The starting design was a 119-residue nanobody, modelled against the strands and adjoining loops of the UPF0235 protein DCP13_02070 from Candidatus Azambacteria. Every structure and effect described here came from computer prediction, not measurement.

Target sequence: MIIIVNLHPGAKTEEIIHQGGHMLKIKVKAPAKRGLANKALMKLLARHFNIDAALIKIKQGRNRRNKILEIPDNHGAEFAG

Starting design: QLQLVESGGGLVQPGGSLRLSCEASGFILALYNPGWYRQAPGKQRELVAFIFETGQIYYADSVKGRFTISRDNAKNTVYLQMNSLRPEDTAIYYCAAYPGPGGYPMSYWGKGTPVTVSS

Modelled complex:
Amino acid sequence: MIIIVNLHPGAKTEEIIHQGGHMLKIKVKAPAKRGLANKALMKLLARHFNIDAALIKIKQGRNRRNKILEIPDNHGAEFAG
Amino acid sequence: QLQLVESGGGLVQPGGSLRLSCEASGFILALYNPGWYRQAPGKQRELVAFIFETGQIYYADSVKGRFTISRDNAKNTVYLQMNSLRPEDTAIYYCAAYPGPGGYPMSYWGKGTPVTVSS
């Protein structure tokens, strides 16, 4: 399934905010440099969905805060609405 | 009243074209990130196309090169131009509008417009 992520690096706290549909606003403490924010994002999403991080694919926006990701289809219920 | 209203769906032959329209009422669509979703019978709703506030556009791999999302802020409307339609594009198509980053976590959904691609 495709999800939309709006990433906010350098935040004071780690947070996942559901914004309706398959859109997540995500705060990570890691800075927006040297792939650190992306590594933190992948770790956070792997924990949140209880999946191997290798199953999370960046479809678009690897170097942008607005990202399109693909995850296994069996997680649609976590996006109720 | 705050709503999104889709139009332009219908029955079309394979290889045909349709243009879907989605007009926002009661709010300014330019302040939102609009997208098109579709739901085929017995399947989950899937993202088809999406416009970020930055102007970045996403298309699902299954529609890339065939579908074009656009917006006309003066008409408070978002469009989906669908070319080279296939039977697997048969679905109810929904318009959605999401607030940009830092805005209210409210989204709006249309009621859907059916599209049938069949010979």
């Amino acid at each position: 399934m495709i999800i939309i992520v709006n990433l906010h690096p350098g935040a004071k706290t780690e947070e996942i905010i559901h914004q309706g549909g398959h859109m997540l606003k995500i705060k990570v403490k890691a800075p927006a440099k040297r792939g650190l924010a992306n590594k933190a994002l992948m770790k956070l999403l792997a924990r949140h969905f209880n999946i191997d991080a290798a199953l999370i694919k960046i479809k678009q926006g690897r170097n942008r805060r607005n990202k399109i990701l693909e995850i296994p289809d069996n997680h649609g219920a976590e996006f109720a609405g | 009243q705050l709503q999104l209203v889709e139009s332009g769906g219908g029955l079309v032959q394979p290889g045909g074209s349709l243009r879907l329209s989605c007009e926002a009422s009661g709010f300014i669509l330019a302040l939102y990130n609009p997208g098109w979703y579709r739901q085929a019978p017995g399947k989950q709703r899937e993202l088809v196309a999406f416009i970020f506030e930055t102007g970045q556009i996403y298309y699902a791999d299954s529609v890339k090169g065939r579908f074009t999302i656009s917006r006309d802020n003066a008409k408070n409307t978002v469009y989906l131009q669908m070319n080279s339609l296939r039977p697997e594009d048969t679905a109810i198509y929904y318009c959605a509008a999401y607030p940009g980053p830092g805005g209210y976590p409210m989204s709006y959904w249309g009621k859907g417009t059916p599209v049938t691609v069949s010979s």

With each chain numbered sequentially, not by an antibody scheme, the binder's Leu47, Phe50, Phe52 and Tyr58 covered a patch formed by the target's Ile2, Ile4 and Ile68. Nearby in CDR2, Glu53 reached target Arg65 and Asn66, while Gln56 and Ile57 met target Gln60. Framework Asp61 formed a salt bridge with target Lys59, and CDR3's Tyr98 and framework Trp109 lay against the target loop at Gly21.

The first mutant, Y98I in CDR3, was predicted to gain affinity and became the running best. The tyrosine had rested on the target's Gly20, Gly21 and Met23, whereas isoleucine lay against Gln19, Gly20 and Met23. A compact, branched side chain may have fitted this glycine-rich turn more comfortably than a long aromatic one.

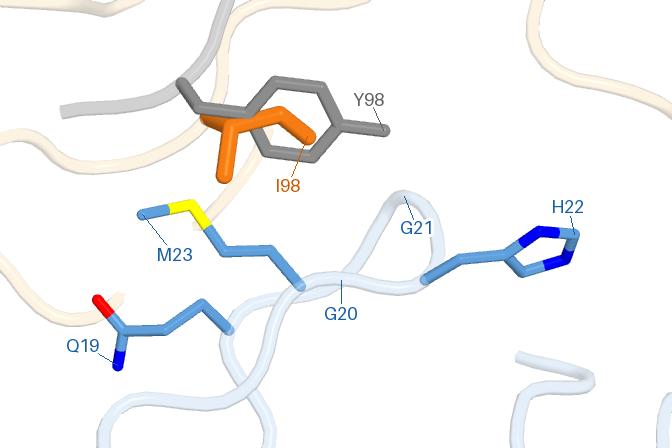
Y98I is shown with the old side chain in gray, the new one in orange, and target residues Gln19 through Met23 in blue. Each close-up shows one of several predicted models, with close polar atoms joined by dashes; the text counts only contacts that most of the models share.

Modelling placed P99G above the running best, and the change was kept. Proline had only grazed target Gln19 and Met23, and glycine just brushed Gln19. Elsewhere in CDR3, however, Ile98 picked up target Gly21 and Met106 picked up Gln19, suggesting that a freer backbone let the loop settle.

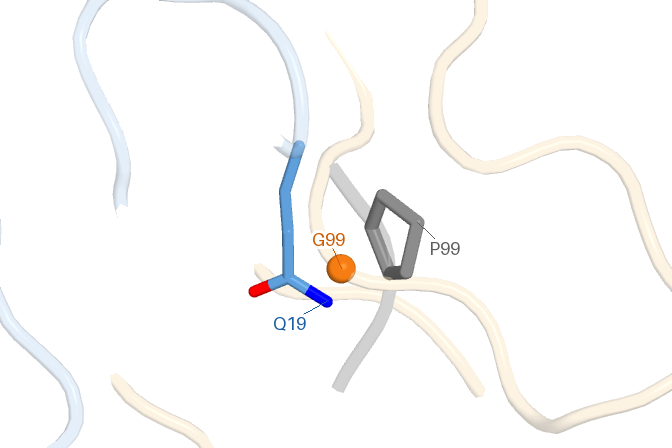
P99G is shown beside target Gln19.

In the modelled complex, M106Y was an affinity-neutral change, so the running best stood. This CDR3 methionine had leaned on the target's Ile17 and Gln19, while tyrosine scarcely reached Gln19. That packing apparently counted for little here.

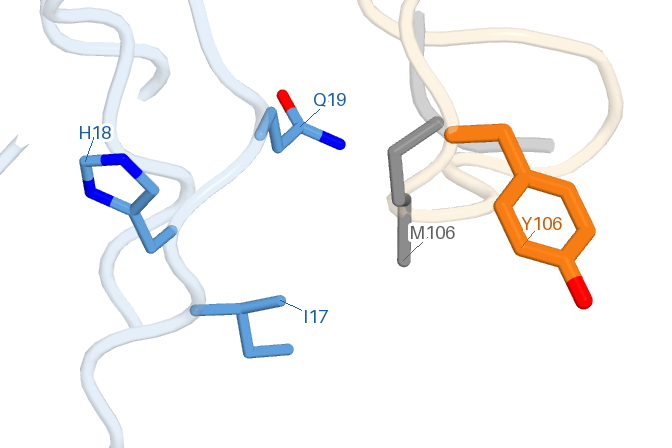
M106Y is shown with target Ile17, His18 and Gln19.

The Y58R mutant was predicted to lose a great deal of affinity. The CDR2 tyrosine had lain across target Ile2, Gln60 and Ile68, and with arginine the binder could not be placed reliably. A flexible, charged side chain was probably a poor substitute for a ring over those isoleucines.

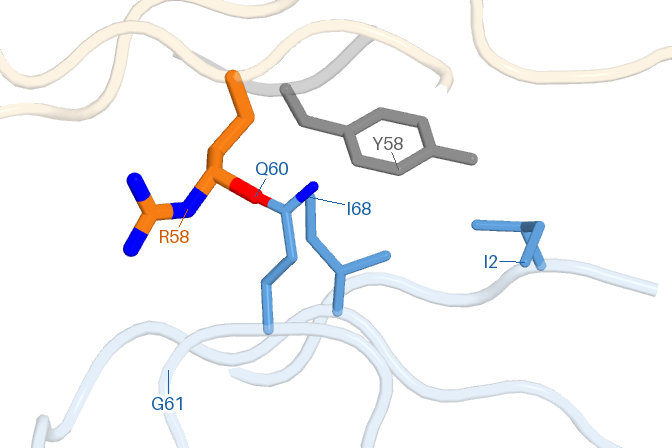
Y58R is shown with target Ile2, Gln60 and Ile68.

The calculation put F50Y, also in CDR2, far below the running best. Either ring sat on target Ile4, but the binder lost Glu53's salt bridge to target Arg65 and the packing of Ile98 and Met106 on target Gln19. The added hydroxyl may have been hard to bury, shifting the whole interface.

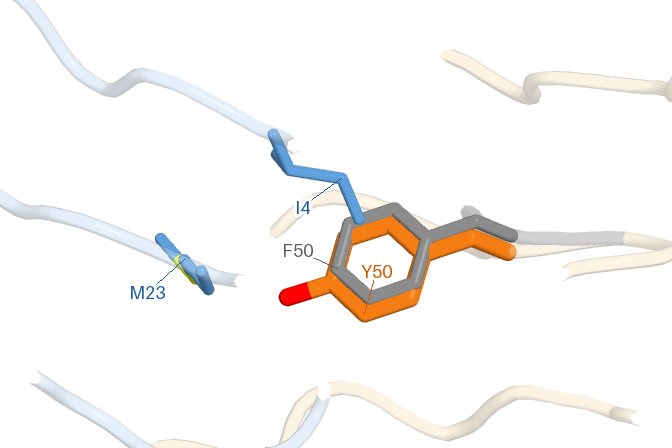
F50Y is shown with target Ile4 and Met23.

S107N in CDR3 came out as an affinity-reducing change in the prediction. Serine had skimmed target Gln19 and Gly20, and asparagine made a hydrogen bond to the Gln19 backbone. Meanwhile the binder's Glu53, Ile98 and Met106 let go of target Arg65, Gly21 and Gln19, respectively, which seemingly cost more than the new bond returned.

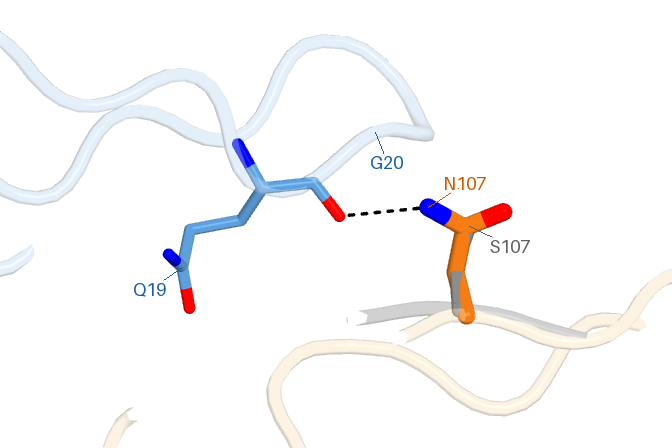
S107N is shown beside target Gln19 and Gly20.

The double mutant E53S with M106Y was predicted to gain affinity, and both changes were carried forward. Ser53 gave up the glutamate's salt bridge to target Arg65 and hydrogen bond to Asn66, while Tyr106 lay on target Ile17 and Gln19 as methionine had. The binder's Ile98 lost target Gly21, but its Gln56 now packed against target Gln60 and hydrogen-bonded to both that residue and the Asn66 backbone. Since M106Y alone had been neutral, the smaller residue at 53 may have let Gln56 settle, though E53S was never tried by itself.

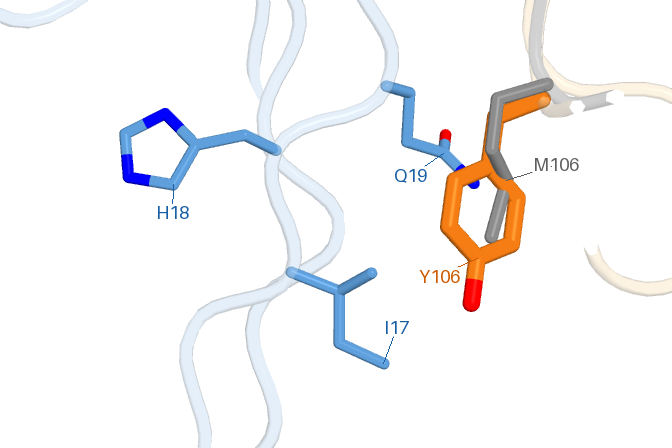
The M106Y half of the pair is shown with target Ile17, His18 and Gln19.

Modelling ranked F52N far below the new running best. The CDR2 phenylalanine had spanned target Ile4, Asn66 and Ile68, and the mutant found no convincing binding position. Small, polar asparagine presumably could not cover that largely hydrophobic surface.

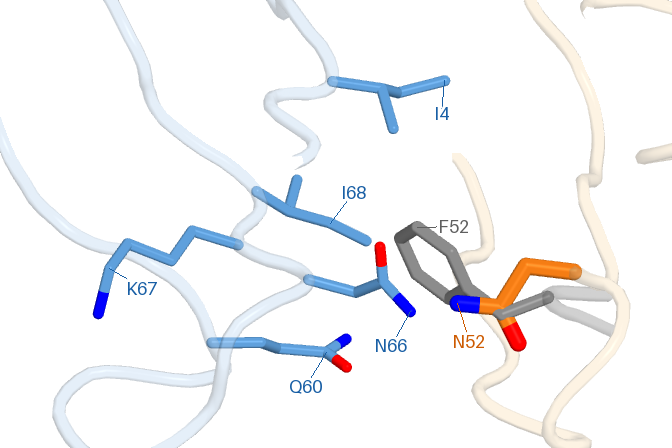
F52N is shown with target Ile4, Asn66 and Ile68.

For the computed complex, Q56L was a change that reduced affinity. Leucine could not reproduce glutamine's hydrogen bonds to target Gln60 and the Asn66 backbone, and it made only glancing contact with Arg64. This edge of the site appeared to prefer a polar partner.

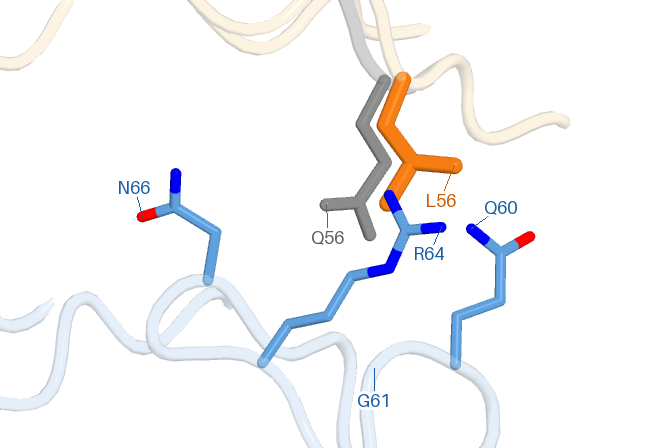
Q56L is shown among target Gln60, Arg64 and Asn66.

The mutant combining I57M and Y58T was expected to lose affinity heavily. Ile57 had made a backbone hydrogen bond to target Gln60, and Tyr58 had covered target Ile2 and Ile68; afterwards no dependable complex emerged. Losing the ring was a plausible cause, but the two changes were not separated.

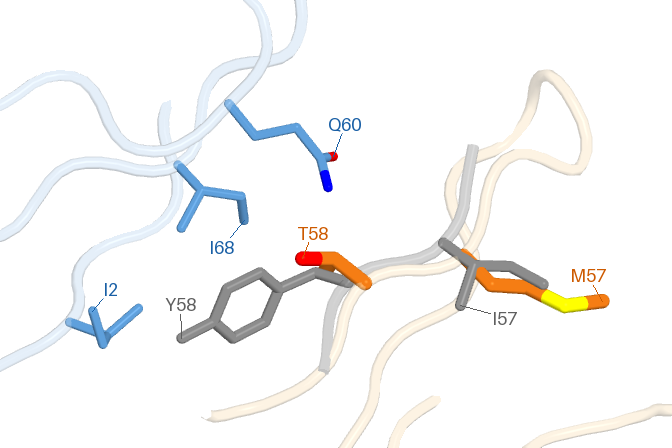
I57M and Y58T are laid onto the earlier design's pose, with target Ile2, Gln60 and Ile68.

The prediction for F52K with Y58S fell far below the running best. Both rings that had met over target Ile68 were gone, and the binder's placement became uncertain. Neither charged lysine nor small serine seemed suited to the isoleucine patch, although their shares of the loss could not be told apart.

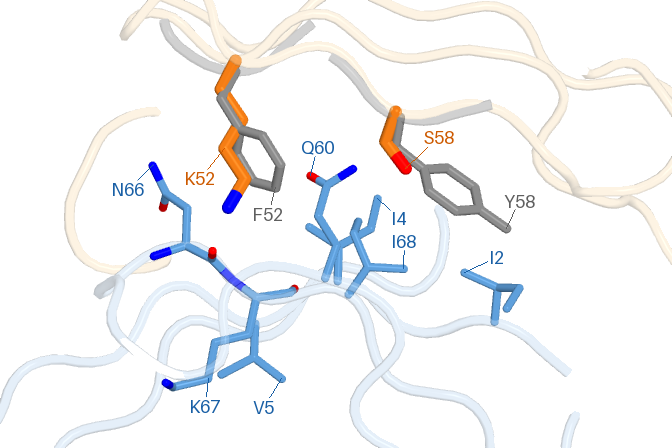
F52K and Y58S are superimposed on the earlier design's pose, with target Ile2, Ile4, Asn66 and Ile68.

Y58L was, by the calculation, a strongly affinity-reducing change. Leucine kept target Ile68 but touched Ile4 in place of Ile2. The binder's Gln56 lost its packing on target Gln60 and its bond to the Asn66 backbone, and Ile57 lost its backbone bond to target Gln60. Hydrophobicity alone was apparently insufficient, and tyrosine's reach may have kept its neighbours aligned.

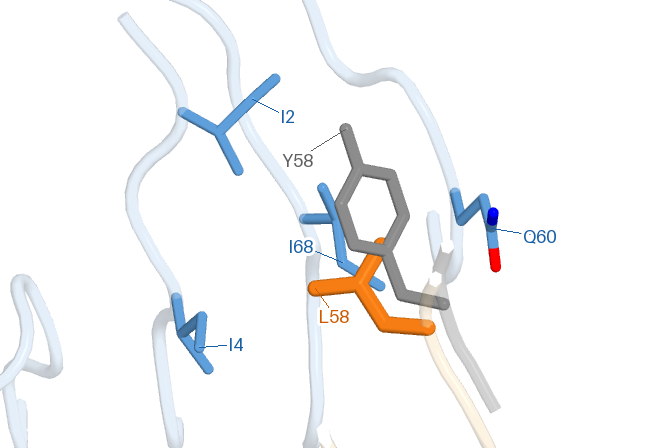
Y58L is shown with target Ile2, Ile4, Gln60 and Ile68.

The F52W mutant was predicted to lose affinity. Tryptophan retained phenylalanine's partners and added target Met23 and Lys67, yet the binder's Gln56 lost its bond to the target's Asn66 backbone and Ile98 came off target Gln19. The larger ring probably made room for itself at their expense.

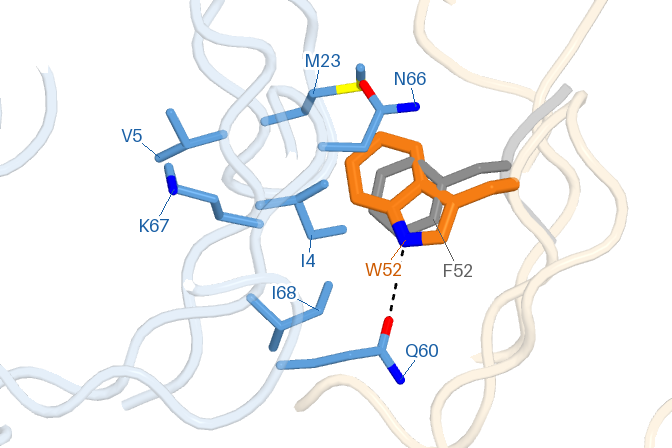
F52W is shown with target Ile4, Met23, Asn66, Lys67 and Ile68.

Computation placed F50Q with I57S far below the running best. Phe50 had sat on target Ile4 and the Ile57 backbone had bonded to target Gln60, but the mutant gave no trustworthy arrangement. A polar amide over Ile4 may have hurt, and serine may have loosened the binder's strand; neither was tested alone.

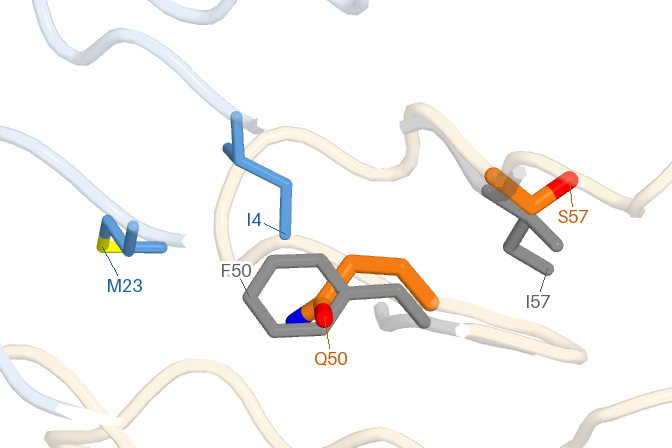
F50Q and I57S are shown with target Ile4 and Met23.

In the modelled complex, N33D in CDR1 reduced affinity sharply. Both side chains only grazed target Met23, but the binder's Gln56, Ile98 and Tyr106 lost contacts with target Asn66, Gly20 and Ile17, respectively. With the shape nearly unchanged, a negative charge beside a nonpolar surface was the likely difficulty.

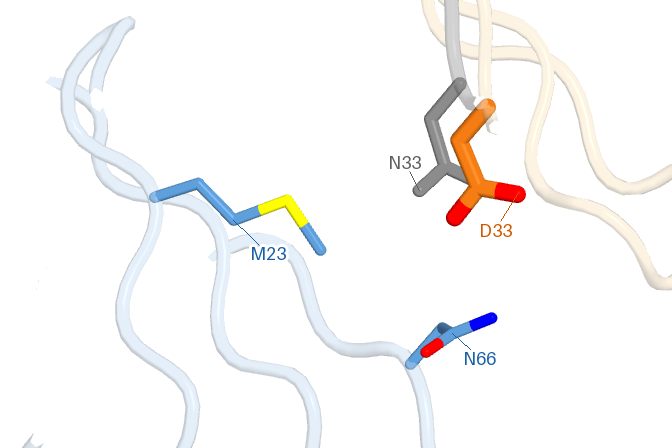
N33D is shown with target Met23 and Asn66.

The Q56D mutant was predicted to keep about the affinity of the running best and was not carried forward. Aspartate traded glutamine's hydrogen bonds for a salt bridge to target Arg64, and the binder's Tyr58 gained packing on target Gln60. Unlike leucine, it seemed to offer a fair polar exchange.

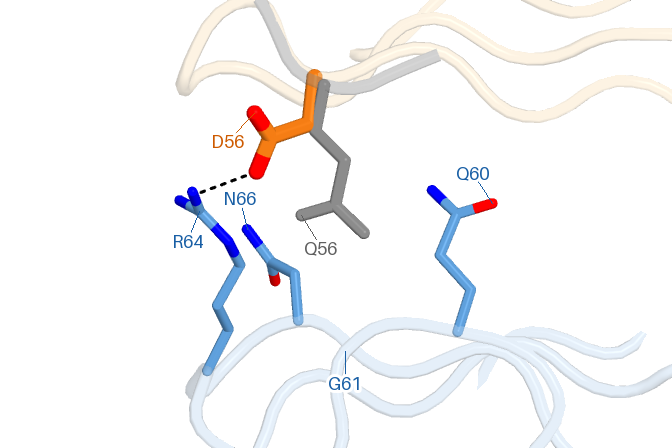
Q56D is shown among target Gln60, Arg64 and Asn66.

Modelling put P34N in CDR1 above the running best, and it was adopted. Neither proline nor asparagine made lasting contact with the target, but the neighbouring Asn33 now rested on target Met23. The benefit was probably indirect, through release of proline's constraint on the backbone.

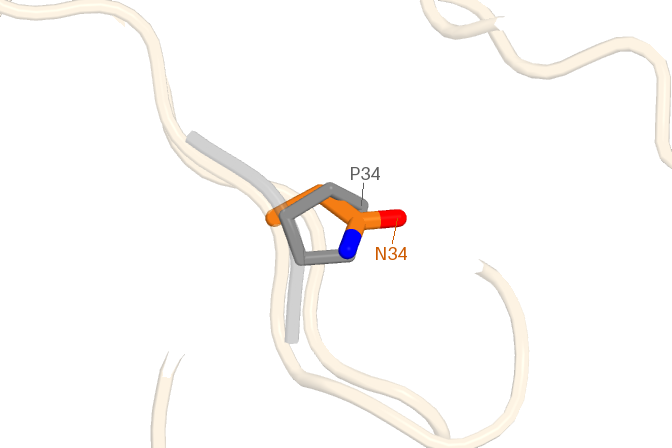
P34N is shown with no target residue close enough to be drawn.

Y58V was computed to be a severely affinity-reducing change. Valine held target Ile68 but not Ile2, and target Gln60 lost both the packing of the binder's Gln56 and the backbone bond from Ile57. As with leucine, a shorter aliphatic side chain seemed unable to support this stretch of CDR2.

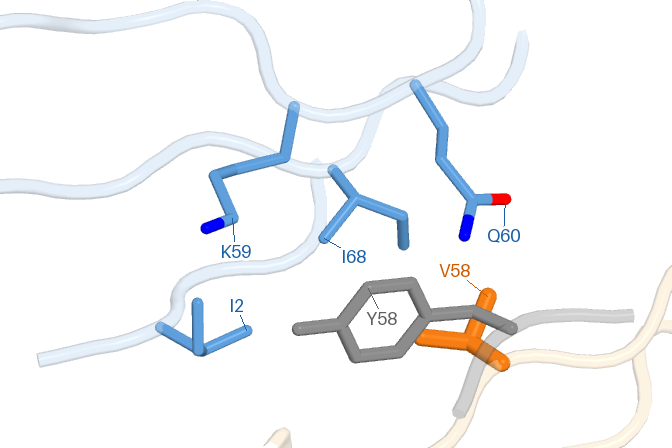
Y58V is shown with target Ile2, Gln60 and Ile68.

The mutant pairing I57T with S107H was predicted to lose affinity. Thr57 preserved the backbone bond to target Gln60, and His107 lay more fully on target Gln19 and Gly20 than serine had. However, the binder's Gln56 lost its hydrogen bond and packing with target Gln60, which may explain the decline; either change could have been responsible.

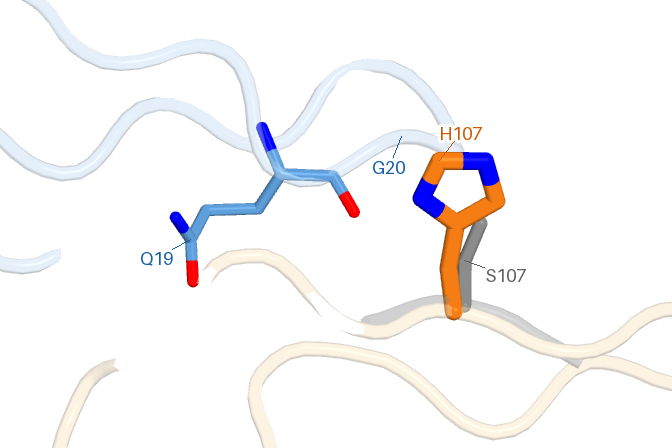
The S107H half of the pair is shown with target Gln19 and Gly20.

The best design overall carried P34N, E53S, Y98I, P99G and M106Y. It ranked far above the start, with a confidently predicted interface.

Final design: QLQLVESGGGLVQPGGSLRLSCEASGFILALYNNGWYRQAPGKQRELVAFIFSTGQIYYADSVKGRFTISRDNAKNTVYLQMNSLRPEDTAIYYCAAIGGPGGYPYSYWGKGTPVTVSS

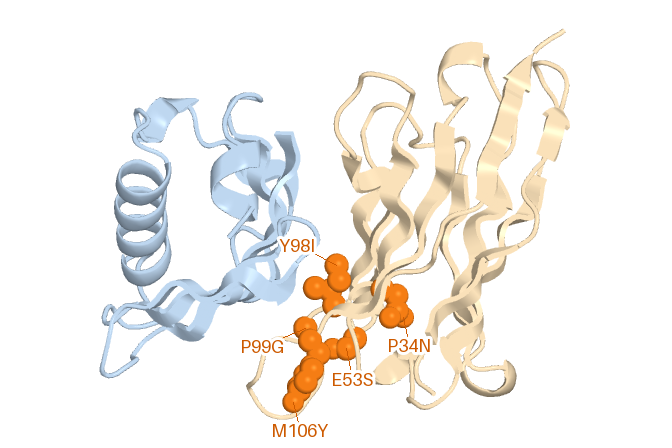
The whole final complex is shown with the target in pale blue, the binder in pale orange, and side chains that differ from the start as orange spheres.

Above all, the predictions favored aromatic cover for the target's Ile2, Ile4 and Ile68, supplied by the binder's Phe50, Phe52 and Tyr58 with Leu47 alongside. Around that core they favored a polar partner at binder position 56, either glutamine for target Gln60 and Asn66 or aspartate for Arg64. The best design also retained Ile57's backbone bond to target Gln60 and Asp61's salt bridge to target Lys59.

Along the target's Gln19 to Met23, the preferred binder offered a compact Ile98 and an uncharged Asn33, with framework Tyr37 and Trp109 against target Gly21 and Tyr37 bonded to its backbone. Asparagine at binder position 34 and glycine at 99 did better than proline, and Ser53 with Tyr106 helped as a pair. The predictions argued against shrinking, enlarging or adding polarity to the core rings, against leucine at 56 or a negative charge at 33, and against gaining a local contact at the price of established ones elsewhere.